# Editing an antibody against CspA

The target is the cold shock-like protein CspA from a Rickettsiales endosymbiont of Stachyamoeba lipophora.

Target sequence: MLQGKIKWFNYNKGYGFVQPDNGDKDVFVHISALEKAGINVNDGDLVSYELSTQKGRTSAVNLKKLD

Starting antibody Fv, numbered sequentially along each chain: VH: QVQLQESGPGLVKPSETLSLTCTVSGGSSSGDIIEWGWIRQPPGKGLEWIGSIVHGRPPLYNPSLKSRVTISVDTSKNQFSLKMNSMTAADTAVYYCARILISLDSDGVYMPKEGFDYWGQGTLVTVSS VL: QSALTQPPSVSGAPGQRVAISCTGSSANIGAGNYVHWYQQLPRTAPKLLIYGNSNRPSGVPDRFSGSQSGTSASLVITGLQPEDEADYFCQSLDNSTRGYVFGTGTKVTVL

Co-folded model of the target and the binder:
């Protein structure tokens, strides 16, 4: 499980980005990943996540909020 | 290659509603996320974002303009539109439509570009009696 | 923050280096949001010059470079050419408004 914070998420756009703790590139998060996880996020929230690559496109999945 | 073209009246009377249309031609983006935006520039001044829309999602508006702006999309015509109520002389500007595209880098990672990569030529809208 | 702050003008002779600052806040550049730069030649639409802090679109010469640190960003033009005389704008995402914010603009004059 990777860790980072929600850089921003815009529900009107239907996507946002996670800033990884290790300084790697920002990771795209689609609204469907939040829906599957059953969570709502705010900018700056700490999260754990996994990387998923589909058709050469990498995104954050299996998100969980951290305290 | 994407082309954007603004159309609408060049003159609007005070208190009336501005209505502009942006026609998009060329470029079909499969799998990418595309956002369409409206930006304005008063003569000799800077750029101001008015609002934007990701296809299939609700519009996003500049809070300072939100109460008088409506953005809509007609996908069957490859067009998106701006309506702005209660126009005043302070709204005199060149109005641009523009595109934002999220694209992948060489490693397949989305680059959060949130930058406007294609612009229309702009249309001057003058608010005067 | 309704606008990112830029110097109104900078100037240089052909071949010289100029730098344009773009100052934001903790709600935009300081939140780690990317900075983009646009060149606007007289009487034309803006053109994307730098995206994602430091990346050049195809066709933009490598004498244009961008960087970001803290709440600020910088556009550097090396080997200044007469055709670089234009207005330059930075832009970022502002988390407090959920929208885009442009810089105040900088006129570059080639002496």
């Amino acid at each position: 499980m990777l860790q980072g914070k929600i850089k921003w998420f815009n529900y009107n756009k239907g996507y946002g980005f996670v800033q990884p703790d290790n300084g790697d590139k920002d990771v795209f998060v689609h609204i469907s990943a939040l829906e599957k996880a059953g969570i709502n996020v705010n900018d700056g929230d700490l999260v754990s996540y996994e990387l998923s690559t589909q058709k050469g496109r990498t995104s954050a999945v299996n998100l969980k909020k951290l305290d | 290659q994407v082309q954007l073209q603004e159309s609408g009246p060049g003159l609007v009377k005070p208190s009336e509603t501005l209505s502009l249309t942006c026609t998009v031609s060329g470029g079909s983006s499969s799998g990418d996320i595309i956002e369409w935006g409206w930006i304005r520039q008063p003569p000799g001044k800077g750029l101001e974002w008015i609002g934007s829309i990701v296809h299939g999602r609700p519009p996003l508006y500049n809070p300072s303009l939100k109460s008088r702006v409506t953005i809509s999309v007609d996908t069957s015509k490859n067009q998106f539109s701006l309506k702005m109520n209660s126009m005043t002389a302070a709204d005199t500007a060149v109005y641009y439509c523009a595109r934002i595209l999220i694209s992948l880098d060489s490693d397949g990672v989305y680059m959060p570009k949130e930058g406007f990569d294609y612009w229309g030529q702009g249309t001057l809208v003058t608010v005067s009696s | 923050q309704s606008a990112l702050t830029q110097p109104p003008s900078v100037s240089g002779a052909p071949g010289q280096r100029v730098a344009i600052s773009c100052t934001g806040s903790s709600a935009n550049i300081g939140a780690g949001n990317y900075v983009h730069w646009y060149q606007q030649l007289p009487r034309t639409a803006p053109k994307l010059l730098i995206y994602g802090n430091s990346n050049r679109p195809s066709g933009v010469p490598d004498r244009f470079s961008g960087s970001q640190s803290g709440t600020s960003a910088s556009l550097v033009i090396t080997g200044l050419q007469p055709e670089d005389e234009a207005d330059y704008f930075c832009q970022s995402l502002d988390n407090s408004t959920r929208g885009y914010v442009f810089g105040t603009g900088t006129k570059v004059t080639v002496l």

All structures and binding changes here are computed predictions, not measurements.

## Light L93K + R98A

Light L93K + R98A underperforms the starting sequence in silico. In the parent, light Leu93 rests against target Trp8, while light Arg98 forms a salt bridge with target Asp43 and a hydrogen bond to the Phe9 backbone. Lysine brings charge to a hydrophobic contact, and alanine can make neither of arginine's bonds. Either could hurt, but the variant has no reliable pose to inspect.

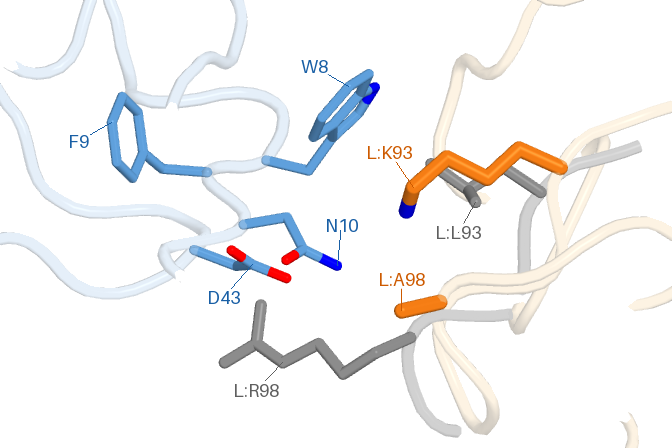
Light L93K + R98A near target Trp8, Phe9 and Asp43, with old side chains in gray, new ones in orange and target residues in blue. Throughout, dashed lines are the polar contacts of just the one model drawn; the text counts only contacts that most of the models share.

## Heavy E114D + light N33P

This pair also underperforms in silico. Heavy Glu114 lies against target Trp8 in the parent, and light Asn33 grazes target Lys7 and Trp8. Aspartate shortens the reach and proline constrains the loop, though the docking is too uncertain to show which matters.

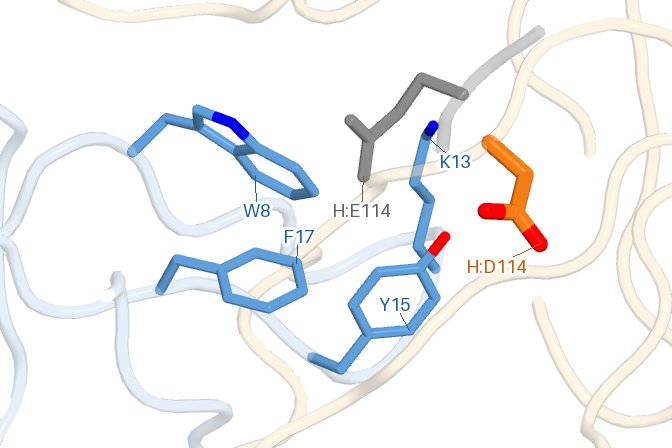
Heavy E114D overlaid on the parent pose, near target Trp8, Lys13 and Tyr15.

## Heavy G31N + L60I + light R98D

In silico, these edits underperform the parent sequence, and the pose is unresolved. Heavy Gly31 had a backbone hydrogen bond to target Arg57, and heavy Leu60 sat against target Asn12 and Lys13. The charge reversal is a plausible culprit, since light Asp98 would repel target Asp43, the arginine's former partner.

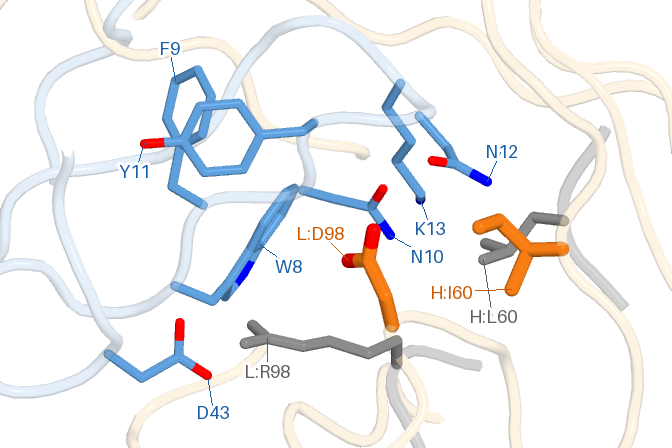
Light R98D and heavy L60I overlaid on the parent pose, near target Asn12, Lys13 and Asp43.

## Heavy S30A + light Y100S

The variant underperforms in silico and yields no dependable pose. Heavy Ser30 only brushes target Arg57 in the parent, whereas light Tyr100 hydrogen-bonds to target Lys13. Serine keeps a hydroxyl but probably cannot reach that far.

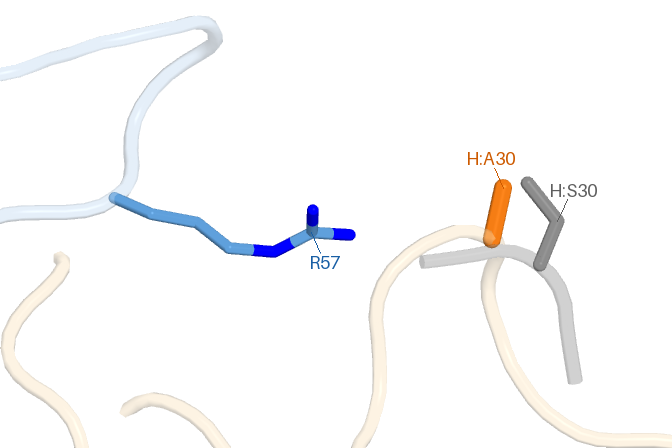
Heavy S30A beside target Arg57.

## Heavy P58L + D105Y

Heavy P58L + D105Y outperforms in silico and becomes the parent sequence. Heavy Leu58 keeps proline's contact with target Asn12 and adds a backbone-to-backbone hydrogen bond with it. Proline lacks a backbone NH, so replacing it frees a potential donor. Heavy Tyr105 gives up the salt bridge to target Lys25 and finds no consistent partner in this prediction. The new hydrogen bond is the likelier benefit, although neither edit is tested alone.

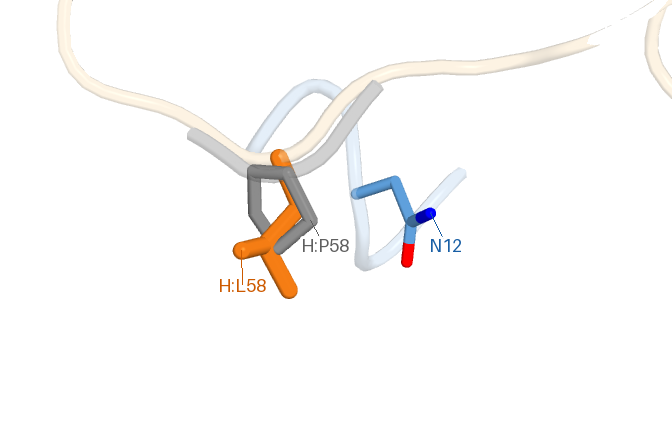
Heavy P58L beside target Asn12.

## Heavy L60I + V109H

The pair outperforms the parent sequence in silico, and both edits carry forward. Heavy Ile60 stays against target Asn12 and Lys13 but loses leucine's contact with Asn10. Heavy Val109 was only skimming target Asp26, while the larger histidine settles against target Lys25 and Thr58. That fuller packing may account for the gain.

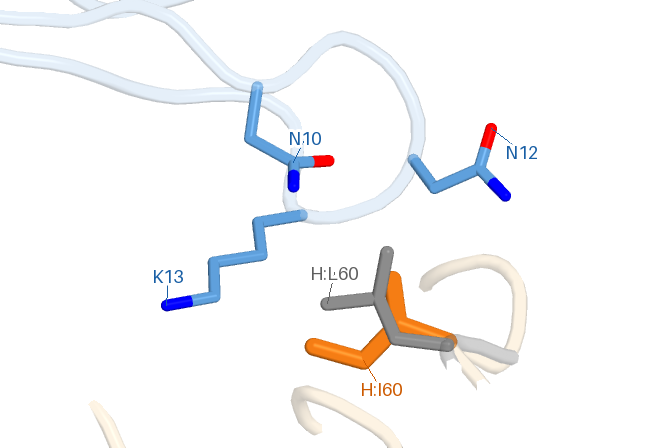
Heavy L60I near target Asn10, Asn12 and Lys13.

## Heavy R57P + Y110S + E114P

This variant underperforms by a wide margin in silico, with no trustworthy pose. In the parent, heavy Arg57 hydrogen-bonds to the backbone of target Tyr11 and Asn12. Heavy Tyr110 lies against target Phe17, Phe28 and Arg57, and heavy Glu114 just reaches target Trp8. Proline cannot donate arginine's bonds and serine cannot cover an aromatic patch, so the edits probably remove anchors from both CDR-H2 and CDR-H3.

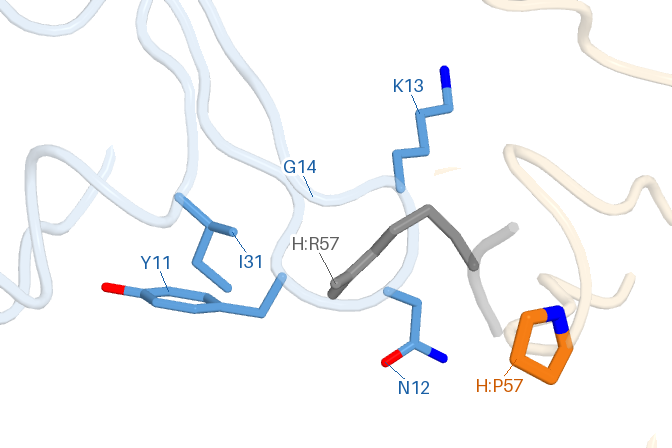
Heavy R57P overlaid on the parent pose, near target Tyr11, Asn12, Lys13 and Gly14.

## Heavy V54L + I102L

These conservative edits underperform in silico. Heavy Leu54 adds target Tyr15 to valine's contact with Lys13. Heavy Leu102 meets target Tyr15, Phe17 and Phe28, where isoleucine only grazed Tyr15. Meanwhile, heavy Leu58 loses its packing and backbone bond with target Asn12, and heavy Arg57 shifts from target Gly14 to Asn12. The extra packing may come at the cost of how CDR-H2 sits.

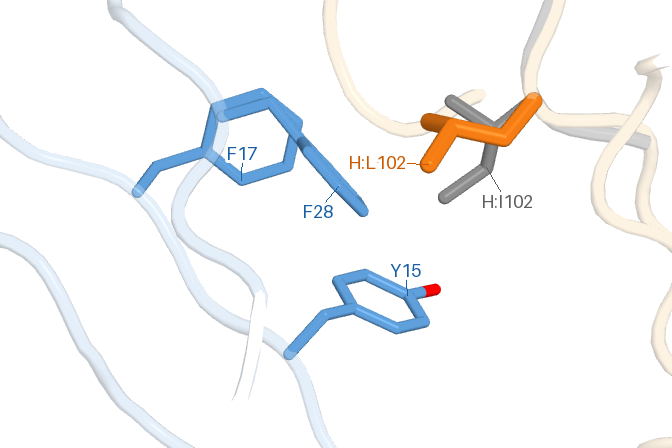
Heavy I102L near target Tyr15, Phe17 and Phe28.

## Heavy Y105Q + Y110V + E114Y

The combination underperforms heavily in silico and cannot be placed with confidence. In the current parent, heavy Tyr105 leans on target Lys25 and heavy Glu114 skims target Trp8. Heavy Tyr110 has the broadest contact, and valine, though hydrophobic, is probably too small to span target Phe17, Phe28 and Arg57.

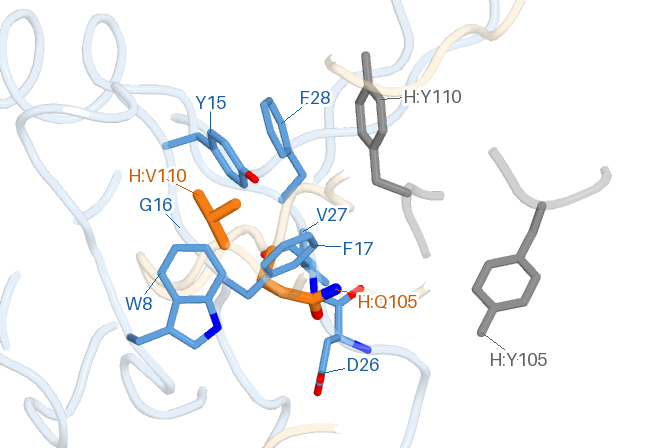
Heavy Y110V + Y105Q overlaid on the parent pose, near target Phe17, Asp26 and Phe28.

## Heavy G31F + V54L

The variant underperforms the parent sequence in silico. Heavy Phe31 lies against target Lys55 and Arg57, where glycine scarcely reached Arg57, and heavy Leu54 again adds Tyr15 to its Lys13 contact. However, heavy Leu58 and Pro59 lose their backbone bonds to target Asn12. Both variants with V54L loosen this contact, suggesting that leucine's bulk nudges the loop away.

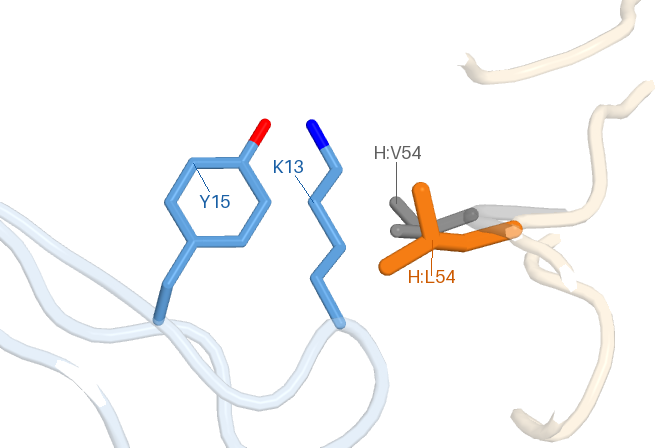
Heavy V54L near target Lys13 and Tyr15.

## Heavy L58I + G108S

This pair performs about level with the parent sequence in silico and is not kept. Heavy Ile58 preserves leucine's packing and backbone bond with target Asn12. Heavy Ser108 retains the backbone bond to target Thr58, and both touches and hydrogen-bonds to Gly56. Losses elsewhere may offset this: heavy Pro59 releases target Asn12, heavy His109 leaves Lys25, and light Arg98 drops its bond to Phe9.

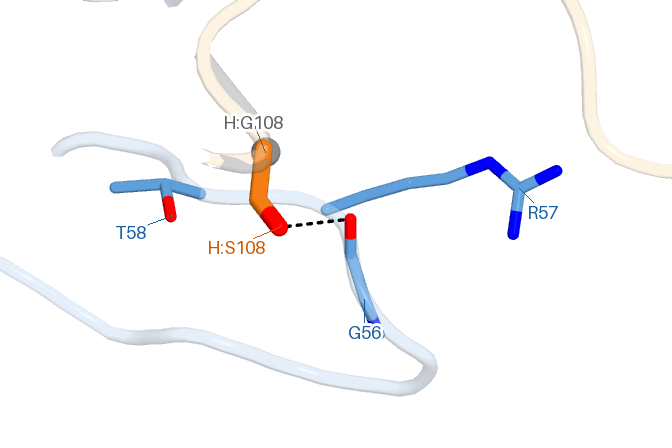
Heavy G108S near target Gly56, Arg57 and Thr58.

## Heavy I60L + Y105D + G115Y

These edits outperform in silico, giving a new parent sequence. The first two restore starting residues. Heavy Leu60 regains target Asn10, and heavy Asp105 replaces tyrosine's packing against target Lys25 with a salt bridge. Heavy position 115 makes no lasting target contact as glycine or tyrosine.

CDR-H3 also rearranges its contacts. Heavy Ile102 gains target Phe17, heavy Gly108 moves its backbone bond from target Thr58 to Arg57, and heavy His109 trades target Lys25 for Arg57. Heavy Asp107 loses its own bridge to target Lys25. No single edit can take the credit.

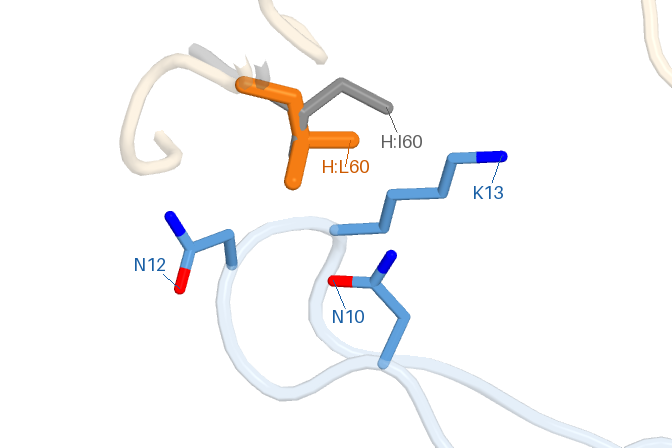
Heavy I60L near target Asn10, Asn12 and Lys13.

## Heavy L60I + H109S + light R98N

In silico, this variant underperforms the parent sequence. Heavy Ile60 keeps target Lys13 but loses Asn10 and Asn12. Heavy His109 packed against target Arg57 and Thr58 and hydrogen-bonded to the latter, whereas serine hardly reaches Thr58. Light Asn98 finds contacts with target Trp8, Asn10 and Lys13 but forfeits the Asp43 salt bridge. Losing that bridge and the histidine's packing probably outweighs the additions.

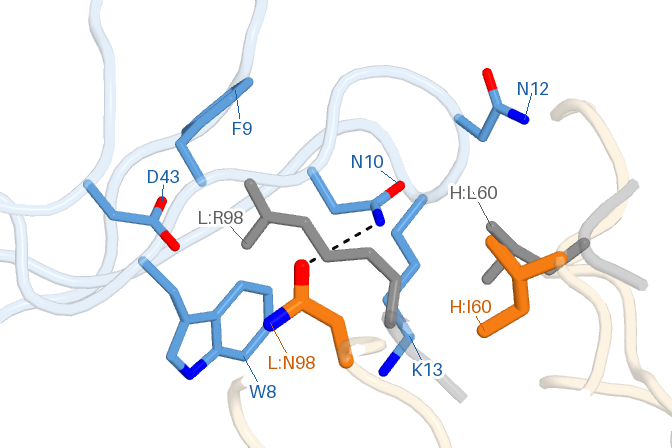
Light R98N and heavy L60I near target Trp8, Asn10, Lys13 and Asp43.

## Heavy L60I + K113P

Heavy L60I + K113P outperforms in silico and takes over as the parent sequence. Heavy Ile60 again keeps only target Lys13, and neither lysine nor proline at heavy 113 holds a steady target contact. Elsewhere, heavy Asp107 recovers its bridge to target Lys25, while heavy Gly108 and His109 move from target Arg57 back to Thr58 and Lys25, respectively. Heavy Ile102 loses target Tyr15. Proline may favor a useful CDR-H3 shape, but the contacts do not establish this.

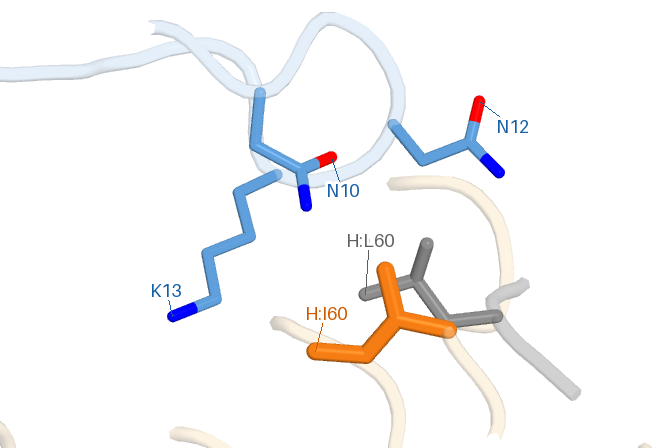
Heavy L60I alongside target Asn10, Asn12 and Lys13.

## Heavy R57E + Y110F

The pair underperforms sharply in silico, leaving the pose uncertain. Glutamate cannot donate the hydrogen bonds that heavy Arg57 makes to the backbone of target Tyr11 and Asn12. Phenylalanine keeps the ring that heavy Tyr110 sets against target Phe17 and Phe28. The charge reversal looks more disruptive, though the lost hydroxyl could also matter.

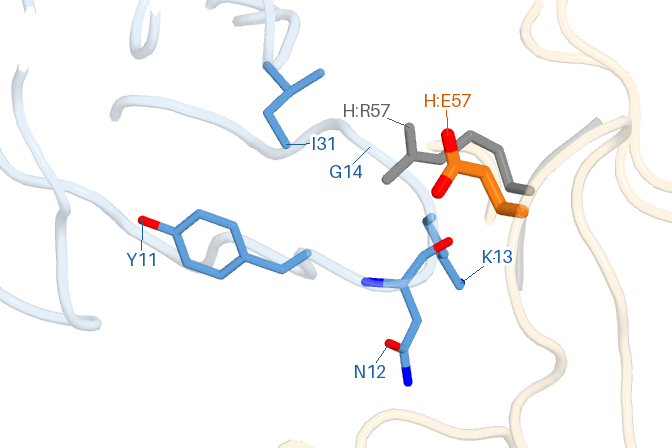
Heavy R57E overlaid on the parent pose, near target Tyr11, Asn12, Lys13 and Gly14.

## Heavy L58A + Y110N

This variant underperforms severely in silico, and the antibody shifts on the target. Heavy Ala58 has a backbone bond to target Asn12 but lacks leucine's packing. Heavy Asn110 abandons target Phe17, Phe28 and Arg57 for a backbone bond to Trp8. Heavy Arg57 loses its Asn12 hydrogen bond and its Lys13 and Gly14 contacts, and pairs with target Glu35. The shift is consistent with the aromatic ring helping to hold the pose.

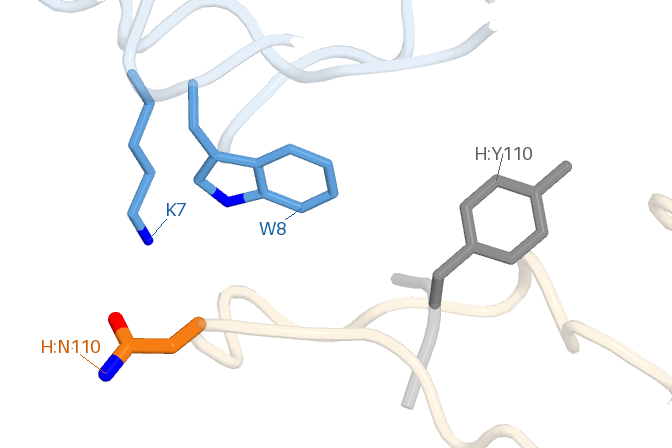
Heavy Y110N near target Lys7 and Trp8, with the parent overlaid on the variant's pose.

## Heavy P112I + E114R

The edits underperform by a large margin in silico and give no credible pose. In this parent, heavy Pro112 sits against target Phe17, and heavy Glu114 forms a salt bridge with target Lys13 and a hydrogen bond to Tyr15. Arginine would face a like charge, while isoleucine removes proline's restraint on the loop. Either change could unsettle the fit.

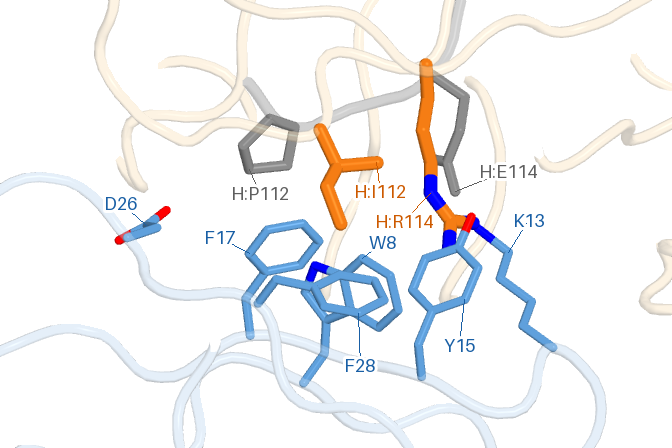
Heavy P112I + E114R overlaid on the parent pose, near target Lys13, Tyr15 and Phe17.

## The final design

The best design carries heavy P58L + L60I + V109H + K113P + G115Y, with the light chain unchanged. It far outperforms the starting sequence in silico, and its interface is confidently predicted.

Final sequence: VH: QVQLQESGPGLVKPSETLSLTCTVSGGSSSGDIIEWGWIRQPPGKGLEWIGSIVHGRLPIYNPSLKSRVTISVDTSKNQFSLKMNSMTAADTAVYYCARILISLDSDGHYMPPEYFDYWGQGTLVTVSS VL: QSALTQPPSVSGAPGQRVAISCTGSSANIGAGNYVHWYQQLPRTAPKLLIYGNSNRPSGVPDRFSGSQSGTSASLVITGLQPEDEADYFCQSLDNSTRGYVFGTGTKVTVL

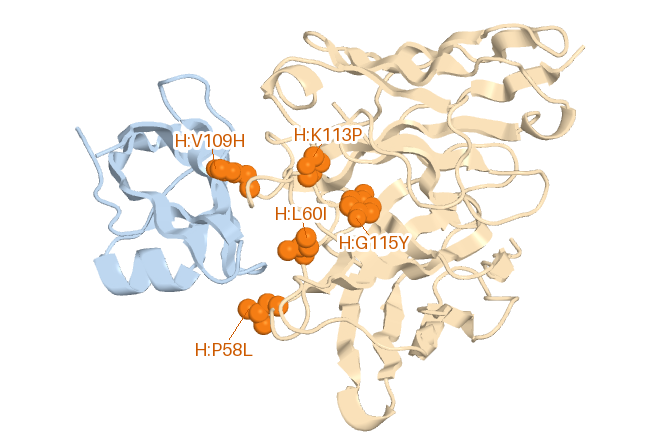
The final complex, with the target in pale blue, the binder in pale orange and side chains that differ from the start as orange spheres.

## What CspA wants from a binder

The predictions favor covering the target's aromatic face. Heavy Tyr110 lies against target Phe17 and Phe28, supported by heavy Ile33, Ile102 and Pro112, while light Leu93 covers target Trp8. Every variant that replaces Tyr110 falls far behind, although each carries other edits too.

At the target's Tyr11 to Gly14 loop, they favor hydrogen bonds from the heavy Arg57 side chain and the backbone of heavy 58 and 59. Leucine or isoleucine suits heavy 58, and valine appears preferable to leucine at heavy 54. Heavy 60 shows no clear preference between leucine and isoleucine.

Around these contacts, the modelled interface matches charges. Heavy Asp32 pairs with target Arg57, heavy Asp105 and Asp107 with target Lys25, heavy Glu114 with target Lys13, and light Arg98 with target Asp43. Heavy His109 adds packing at target Lys25 and Thr58, and light Tyr100 hydrogen-bonds to target Lys13.

The predictions argue against reversing the charges at heavy 57, heavy 114 or light 98, shrinking heavy 110, or adding bulk that costs CDR-H2 its hold on target Asn12.